Side-chain requirements for a nanobody against a Roseibium calcium-binding protein

The target was a calcium-binding protein from Roseibium sp. RKSG952, possibly a single domain of the full protein. The site lay mostly on β-strands and neighbouring loops, where aromatic and aliphatic side chains sat among polar and charged ones.

Target sequence: MSNSDDGITIEIDDGSGTVTFSDGTTGTFSDFESFVGTGSDDTFYADTGDTSYDGGDGTDTIDFSHEMGGVAVSLDEDGGSVRFHDGTTATFSNMEVVDGTEYNDIFYAGSGGYTISGDDGNDALYITSTEDYTITYSDDDDTSGTITFEDGSEVVFDSIENIYGGASDGTTVTDYDLY

Starting nanobody sequence: EVQLQASGGGLVQAGGSLRLSCAASGRIPDFLPMAWFRQAPGKEREFVTAIMLFIDLTSYTDSVKGRFTISRDNAKNTVYLEMNSLKPEDTAVYYCATTVWDPVIGQARESDYDYWGQGTQVTVSS

The two are predicted to dock like this:
Amino acid sequence: MSNSDDGITIEIDDGSGTVTFSDGTTGTFSDFESFVGTGSDDTFYADTGDTSYDGGDGTDTIDFSHEMGGVAVSLDEDGGSVRFHDGTTATFSNMEVVDGTEYNDIFYAGSGGYTISGDDGNDALYITSTEDYTITYSDDDDTSGTITFEDGSEVVFDSIENIYGGASDGTTVTDYDLY
Amino acid sequence: EVQLQASGGGLVQAGGSLRLSCAASGRIPDFLPMAWFRQAPGKEREFVTAIMLFIDLTSYTDSVKGRFTISRDNAKNTVYLEMNSLKPEDTAVYYCATTVWDPVIGQARESDYDYWGQGTQVTVSS
């Protein structure tokens, strides 16, 4: 990988795949279980399989839109993990943008500074923070908005049809606390 | 408040089938997982299978793939485990479990689940 400001796009197919550099040239890889981006804005089109992704510096995207089923994504300050529709899992770190699939997706997130898009489908965001937060919806679009946490960090979301969590926004009930 | 009640165990010969049920006393949202674990005599409780209906996700431990099928009926708050081609190694107490919190990523660890039913005994004779 170049140590330059040039971002890359990586498309994964079961540990193999294609890297596209900013100048349009490409490379292919096989038999890798771990991928590390550059110091620039990188995009990883993830695939099923037990893989790890590291975006590196920059504003990096992990994108699940090529998947053939929904994903469950868990995000925290140390990074994230995803369970794919076939039951395999992946981990990732140093990603700032998470794009879902065209299927039903669920995202678990608290403070950590992510941008999350559900894309198509009926998508849900479960807020895992035990601290207070505020949800500010976009004008005329109740599937988009910003969640602001007590530490000042934000989760920016779009295409999320349901938000669940503590009672601070009044729309999510904790009656599914199973006790 | 949520109570889980597993049933359907019994004695069966190798190659036979059983269907286990796990009924929940309260509503469990379909974005939370429900799982089956089992504990053979003298062994630690181990993961068998889980389902999260919201995203149509099922997972299975390798030793049961192709023989066991998990399913969920949200209208009845019930999870089923259909066990086919049973082997003596499947002899165990089977437990169902769920969680109110976030490791929905289908982790197969016992510590990921907060609520547990009483188990049902499955005995497979050779």
């Amino acid at each position: 990988m170049s140590n330059s400001d040039d971002g890359i796009t990586i498309e994964i197919d079961d540990g193999s795949g294609t890297v596209t550099f900013s100048d349009g040239t490409t490379g292919t890889f096989s038999d890798f279980e771990s991928f590390v981006g550059t110091g620039s804005d990188d995009t990883f089109y993830a695939d099923t399989g037990d893989t790890s992704y590291d975006g590196g510096d920059g504003t990096d995207t992990i994108d699940f839109s090529h998947e053939m089923g929904g994903v469950a994504v868990s995000l925290d300050e140390d990074g994230g993990s995803v369970r794919f529709h076939d039951g395999t899992t992946a981990t990732f770190s140093n990603m700032e943008v998470v794009d879902g699939t065209e299927y039903n997706d669920i995202f678990y997130a608290g403070s950590g500074g992510y941008t999350i898009s559900g894309d198509d489908g009926n998508d849900a965001l479960y807020i895992t923070s035990t601290e207070d937060y505020t949800i500010t919806y976009s004008d005329d679009d109740d599937t988009s908005g910003t969640i602001t946490f007590e530490d000042g960090s934000e989760v920016v979301f779009d295409s999320i049809e349901n938000i669940y969590g503590g009672a601070s926004d009044g729309t999510t009930v904790t009656d599914y606390d199973l006790y | 408040e949520v109570q889980l009640q597993a049933s359907g165990g019994g004695l069966v010969q190798a190659g036979g089938s059983l269907r286990l049920s796990c009924a929940a006393s309260g509503r469990i949202p379909d974005f939370l997982p429900m799982a089956w674990f089992r504990q053979a005599p003298g062994k630690e409780r181990e993961f068998v299978t889980a389902i999260m209906l919201f995203i149509d996700l099922t997972s299975y431990t390798d030793s049961v793939k192709g023989r066991f099928t998990i399913s969920r009926d949200n209208a009845k708050n019930t999870v089923y485990l259909e066990m086919n081609s049973l082997k003596p190694e499947d002899t165990a107490v089977y437990y169902c479990a769920t969680t109110v919190w976030d490791p929905v990523i289908g982790q197969a660890r016992e510590s990921d689940y907060d609520y547990w039913g009483q188990g049902t005994q499955v005995t497979v004779s050779s």

All structures and effects on binding described here were computed, and none was measured. Residues are numbered sequentially along each chain, without an antibody numbering scheme. In the starting model, the nanobody's binding loops divided the site between them: CDR1 lay near target Ile106 and Tyr164, CDR2 near Ala72 and Asn104, and CDR3 reached from Arg83 to Tyr126. Each mutant was made from the running best and compared with it. Mutated residues always belong to the nanobody, and their contact partners to the target.

Mutant 1. Ile105Leu altered a CDR3 residue that rested against target Ala72, Val73, Ser74 and Arg83. Predicted binding was essentially unchanged, and the starting design remained the running best. The mutant could not be placed reliably on the target, so the comparison said little about whether side-chain branching mattered here.

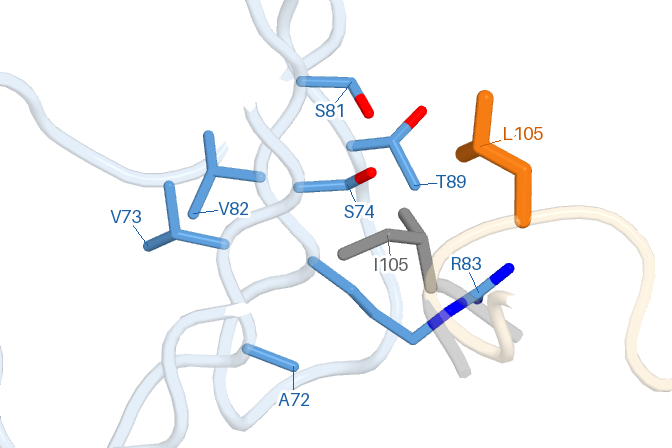
Ile105Leu near target Ala72, Ser74 and Arg83, with the old side chain gray, the new one orange and target residues blue. The close-ups each come from a single predicted structure, whose polar contacts are dashed; the text goes by what most predictions agree on, which may be fewer bonds.

Mutant 2. Phe31Ile, Phe54Tyr and Asp114Ser were combined. In CDR1, Phe31 lay against target Ile106, Tyr164 and Tyr176, with a backbone hydrogen bond to Tyr108. In CDR2, Phe54 touched Asn104, Asp105, Ile106 and Ala124, while Asp114 in CDR3 had no lasting partner. The modelled interface improved, and this became the running best. Ile31 exchanged Tyr176 for Tyr126, Tyr54 hydrogen-bonded to the Asn122 backbone, and Ser114 stayed free. A hydroxyl may have anchored the ring at 54 to its polar surroundings, although no mutation was tested alone.

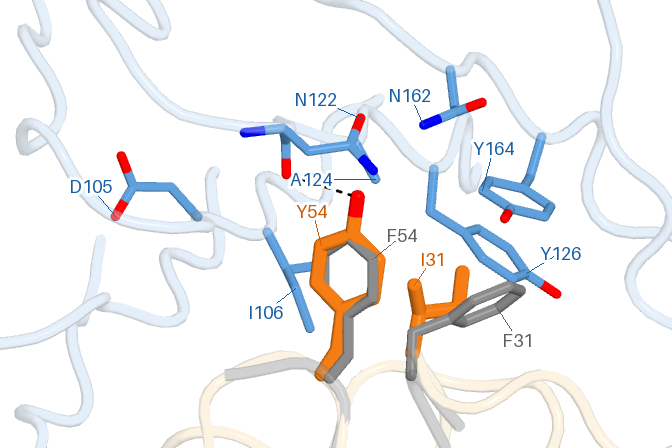
Phe54Tyr and Phe31Ile with target Ile106, Asn122, Tyr126 and Tyr164.

Mutant 3. Tyr54Trp, Ile55Phe and Val100Thr came next. Tyr54 bonded to target Asn122, its neighbour Ile55 covered Gly70 to Ala72 along with Asp105 and Ile106, and Val100 in CDR3 made a backbone hydrogen bond to Tyr126. The combination was predicted to weaken binding greatly and was discarded. No dependable pose emerged. Enlarging adjacent side chains may have crowded CDR2, but the threonine could also have contributed.

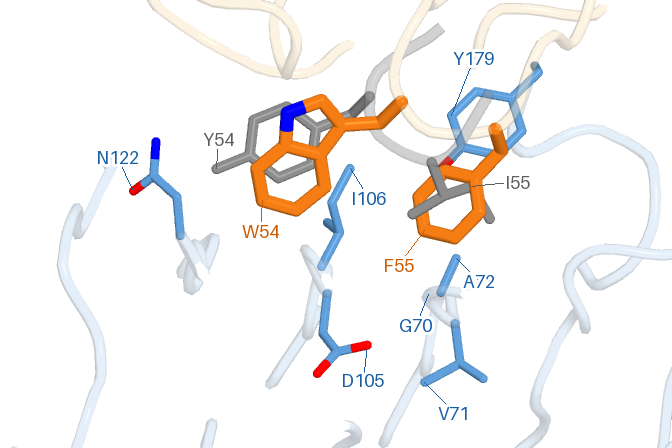
Tyr54Trp and Ile55Phe with target Val71, Ala72, Ile106 and Asn122.

Mutant 4. Ile55Met was joined by Trp101Gln and Asp102Met in CDR3. Ile55 sat between target Val71 and Ile106, Trp101 leaned on Thr128, and Asp102 grazed Tyr108. The modelled interface deteriorated sharply, leaving the running best in place. The binding mode was uncertain, so the cause could not be located; flexible replacements may have held the loops less firmly.

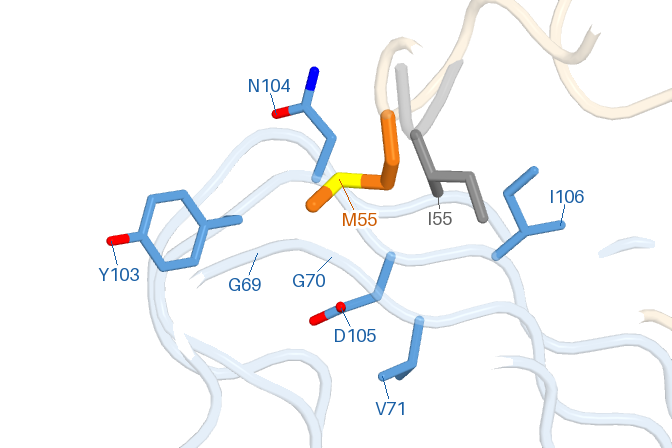
Ile55Met, laid onto the earlier design's pose, with target Val71, Asp105 and Ile106.

Mutant 5. The mutations were Ile31Asp, Leu32Met and Val100Arg. All the original residues met target Tyr126, Val100 through its backbone, and Ile31 also touched Ile106 and Tyr164. Much weaker binding was predicted, and none was retained. Without a credible pose, one could only infer that a charge at 31 suited this hydrophobic patch poorly, since burying a carboxylate costs it its surrounding water.

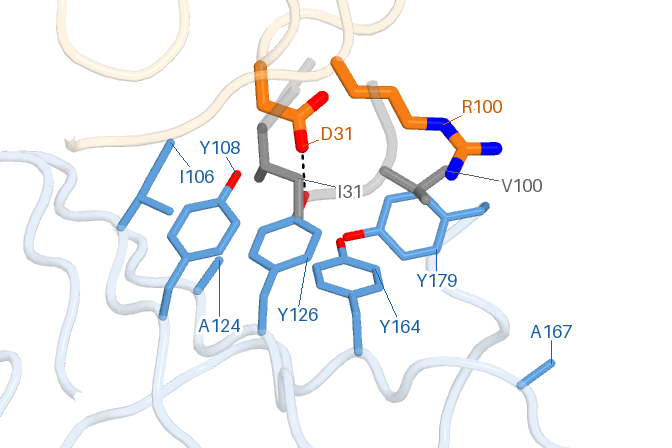
Ile31Asp and Val100Arg with target Ile106, Tyr126 and Tyr164.

Mutant 6. Tyr54Asn replaced a ring that contacted target Asn104, Ile106, Asn122 and Ala124 and hydrogen-bonded to the Asn122 backbone. This single mutation was predicted to weaken binding severely and was rejected. The nanobody no longer took up a well-defined position. Asparagine can form hydrogen bonds, so the likely deficit was the reach and packing surface of the ring.

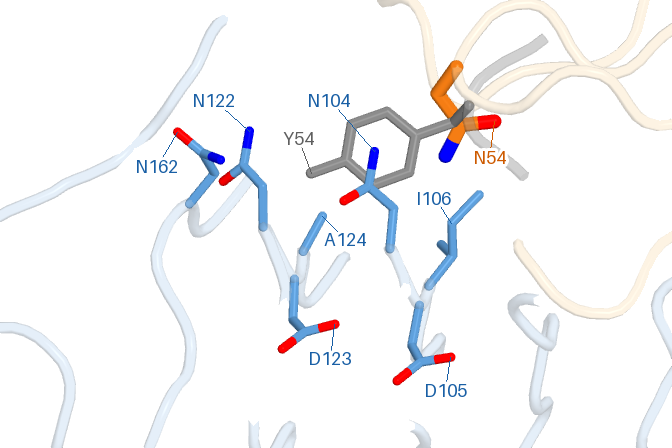
Tyr54Asn, laid onto the earlier design's pose, with target Asn104, Ile106 and Asn122.

Mutant 7. Val100Tyr and Tyr115Arg both fell in CDR3. Val100 offered only its backbone bond to target Tyr126, and Tyr115 had no persistent contact. Predicted binding strengthened, and the pair was carried forward. Tyr100 kept the bond and extended over Gly170, Thr171 and Val173, whereas Arg115 only brushed Gly170 and Thr171. Elsewhere, nanobody Arg27 gained a salt bridge to target Asp175, and nanobody Pro29 met Tyr164. The ring probably covered surface that valine could not reach, though an effect of Arg115 was not excluded.

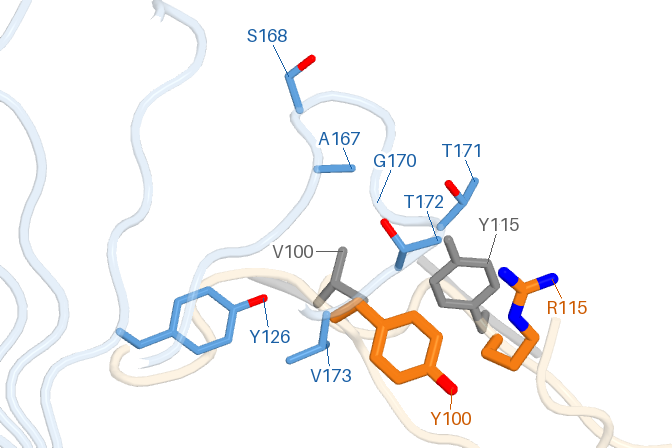
Val100Tyr and Tyr115Arg with target Tyr126, Gly170, Thr171 and Val173.

Mutant 8. Pro29Asp in CDR1 was paired with Tyr54Lys. Pro29 rested on target Tyr164, and Tyr54, still beside Ile106, now hydrogen-bonded to Asn162 as well as Asn122. The result was a far poorer modelled interface, and both were dropped. No trustworthy arrangement was found. Losing the aromatic ring at 54 may have sufficed, as with asparagine, so the role of Pro29 remained unresolved.

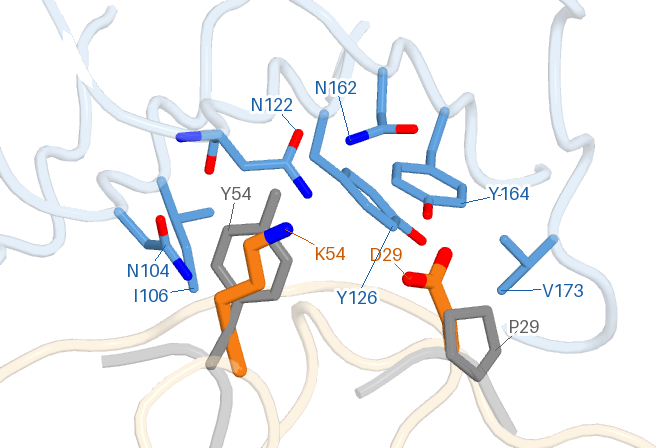
Tyr54Lys and Pro29Asp, laid onto the earlier design's pose, with target Asn122, Asn162 and Tyr164.

Mutant 9. Ile31Phe and Tyr100Val restored starting residues, alongside Gln107Thr in CDR3. Ile31 touched target Ile106, Tyr126 and Tyr164, Tyr100 covered Gly170, Thr171 and Val173, and Gln107 skimmed Arg83. The set was predicted to weaken binding and was not adopted. Phe31 kept the same partners and Thr107 settled against Arg83, but Val100 retained only its backbone bond. The Arg27 salt bridge and the packing of nanobody Pro29 and Leu32 also disappeared. This pointed to position 100 without isolating it.

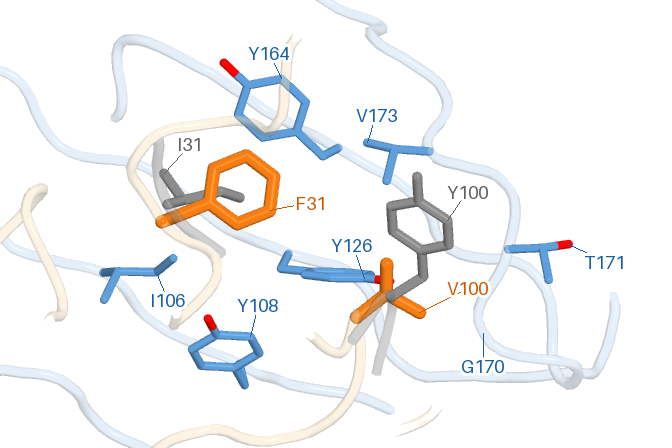
Ile31Phe and Tyr100Val with target Tyr126, Tyr164, Gly170 and Val173.

Mutant 10. Tyr100Ser and Asp102Thr were introduced together. Tyr100 lay over target Gly170, Thr171 and Val173, while Asp102 hydrogen-bonded to Ser74 and contacted Tyr108 and Thr128. Predicted binding fell steeply, so the running best stood. The complex could not be modelled with confidence. Serine lacks the ring's surface and threonine the carboxylate, and either loss might have loosened CDR3.

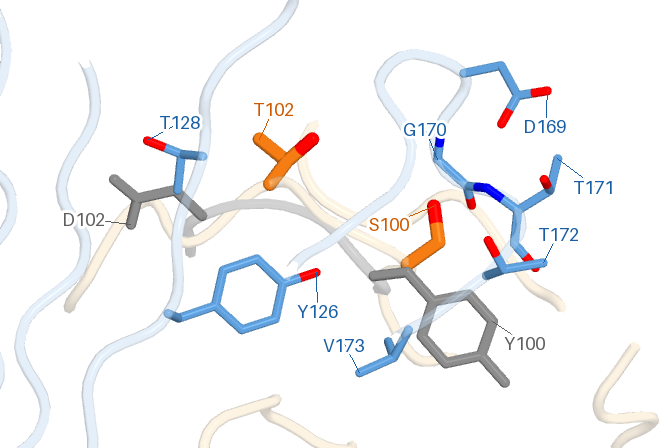
Tyr100Ser and Asp102Thr, laid onto the earlier design's pose, with target Tyr126, Thr128 and Val173.

Mutant 11. Val104Leu and Gln107Phe enlarged CDR3 side chains. Val104 nestled among target Ala72, Ser74, Val82 and Tyr108, with a backbone hydrogen bond to Arg83, which Gln107 touched lightly. The modelled interface was about as good as before, and the mutant was not taken forward. Leu104 kept only packing against Ala72 and Arg83, while Phe107 lay against Arg83. A poorer fit at 104 may have been offset by the new ring.

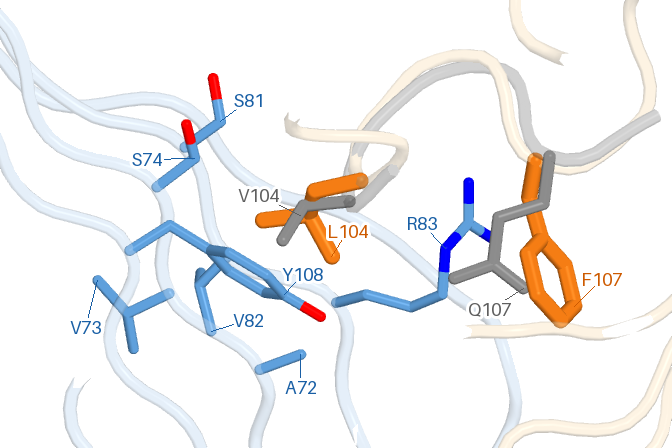
Val104Leu and Gln107Phe with target Ala72, Ser74, Arg83 and Tyr108.

Mutant 12. Ile105Gly removed a side chain that by now contacted target Ser81 and Thr89. The mutation was predicted to strengthen binding and entered the running best. Gly105 made only a glancing contact with Arg83, so new contacts did not explain the gain. Since leucine had made little difference earlier, glycine may have relieved crowding or allowed a backbone turn unfavourable to either larger residue.

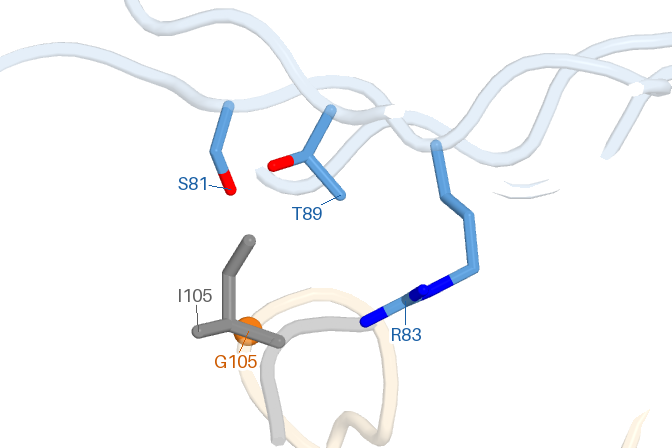
Ile105Gly with target Ser81, Arg83 and Thr89.

Mutant 13. Ile55Leu and Leu57Trp changed CDR2, where Ile55 touched target Val71 and Ile106, and Leu57 touched Arg83 and Gly87. The modelled interface improved, and both were kept. Leu55 lay along Asn104, Asp105 and Ile106, Trp57 spread across Val71, Ala72, Arg83, Phe84 and His85, and nanobody Glu1 reached target Thr171. The broad indole plausibly covered this strand surface more fully, with leucine fitting beside it, but their contributions were not separated.

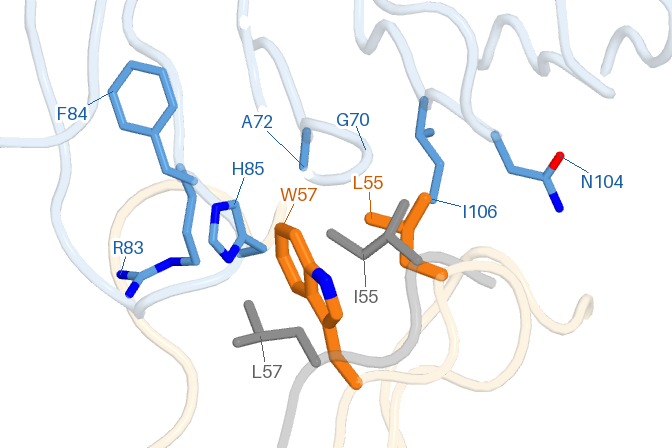
Ile55Leu and Leu57Trp with target Ala72, Arg83, His85 and Ile106.

Mutant 14. Asp30Ile, Leu55Pro and Gly106Gln involved every binding loop. Asp30 and Gly106 had marginal contacts with target Tyr164 and Arg83 respectively, while Leu55 lay against Asn104 to Ile106. A large loss of binding was predicted, and the mutant was set aside. Its placement on the target was unreliable. Introducing proline and removing glycine both restrict the backbone, so either could have distorted a loop.

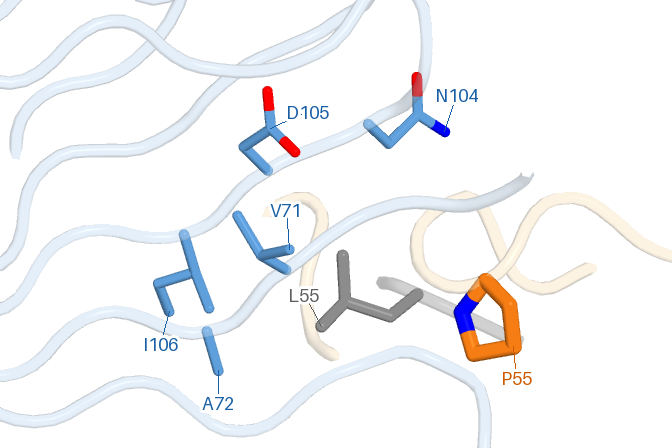
Leu55Pro with target Asn104, Asp105 and Ile106.

Mutant 15. Trp101Gln and Ser114Gln altered the edge of the interface, where Trp101 now only skirted target Ser168, Asp169 and Gly170, and Ser114 grazed Gly170. The modelled interface deteriorated, and neither was retained. The glutamines found no stable partners, and nanobody Tyr54 lost its contact with target Asp123. Such faint original contacts hardly explained the decline; Trp101 may have helped to shape CDR3.

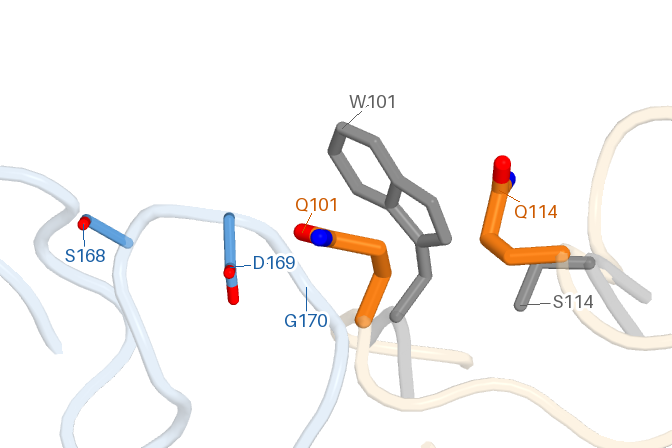
Trp101Gln and Ser114Gln with target Ser168, Asp169 and Gly170.

Mutant 16. Asp30Asn accompanied Tyr54His. Asp30 lay at the fringe of target Tyr164, whereas Tyr54 contacted Asn104, Ile106 and Asn122 to Ala124, hydrogen-bonding to Asn122 and Asn162. Weaker binding was predicted, and the running best was unchanged. Asn30 made no steady contact. His54 bonded to Asn104 and the Asp105 and Asn122 backbones, but lost Asp123, Ala124 and Asn162. The smaller ring appeared to be only a partial substitute for tyrosine, although Asn30 may have shared responsibility.

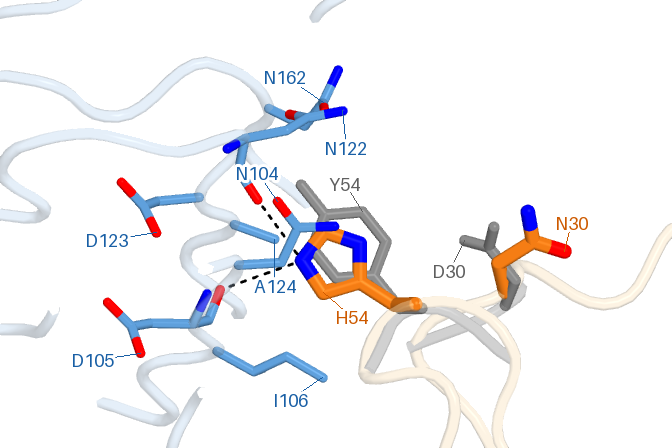
Tyr54His and Asp30Asn with target Asn104, Asn122, Ala124 and Asn162.

Mutant 17. Trp57Tyr and Trp101Thr each replaced an indole. Trp57 spanned target Val71, Ala72 and Arg83 to His85, while Trp101 brushed Ser168 to Gly170. The pair was predicted to weaken binding drastically and was discarded. Tyr57 held only His85, and Thr101 had no lasting partner. The shrunken footprint at 57 was a likely cause, but every mutant lacking Trp101 had also fared worse.

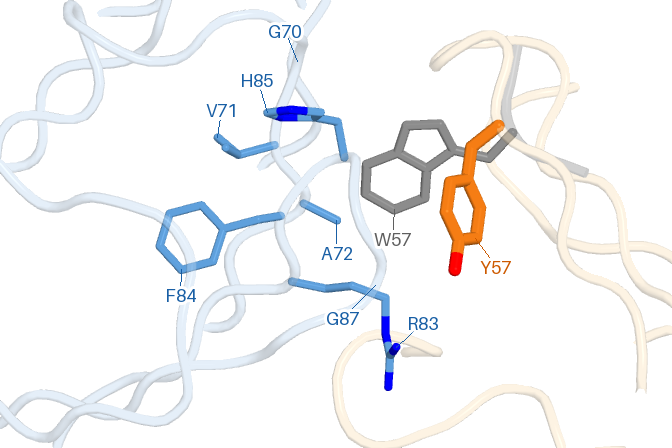
Trp57Tyr with target Val71, Ala72, Arg83 and His85.

The best design overall was mutant 13, which carried Phe31Ile, Phe54Tyr, Ile55Leu, Leu57Trp, Val100Tyr, Ile105Gly, Asp114Ser and Tyr115Arg. Its interface was modelled with confidence, and it was predicted to bind far better than the starting nanobody.

Final sequence: EVQLQASGGGLVQAGGSLRLSCAASGRIPDILPMAWFRQAPGKEREFVTAIMLYLDWTSYTDSVKGRFTISRDNAKNTVYLEMNSLKPEDTAVYYCATTYWDPVGGQARESDYSRWGQGTQVTVSS

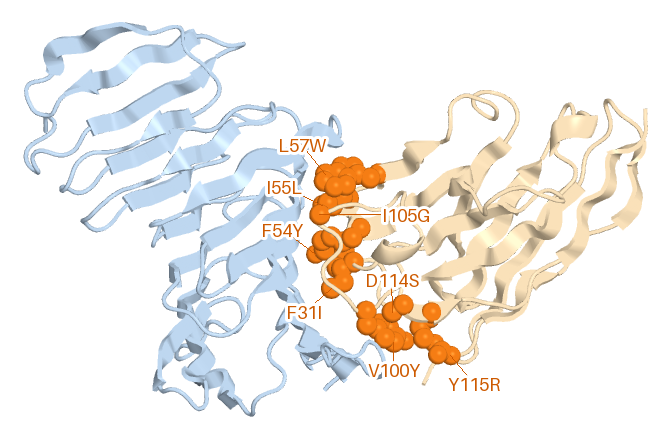
The final complex, with the target pale blue, the nanobody pale orange and side chains differing from the start as orange spheres.

The predictions favoured aromatic side chains fitted to separate patches of the target: tyrosine at nanobody position 54, packing against Ile106 and bonding to Asn122 and Asn162; tryptophan at 57, across Val71, Ala72 and Arg83 to His85; and tyrosine at 100, over Gly170, Thr171 and Val173. They also favoured hydrophobic residues beside target Ile106, namely isoleucine at 31 and leucine at 55. In CDR3, glycine was preferred at 105, and in the final model both it and nanobody Val104 made backbone hydrogen bonds to target Arg83. Nanobody Asp102 and Arg27 supplied polar links to target Ser74 and Asp175.

The predictions argued against replacing the ring at 54 with a small polar or charged residue, shrinking 57 or 100, placing a charge at 31 or proline at 55, and removing Trp101. Only Tyr54Asn and Ile105Gly tied a clear predicted change to a single mutation, so the remaining preferences were inferences from combinations.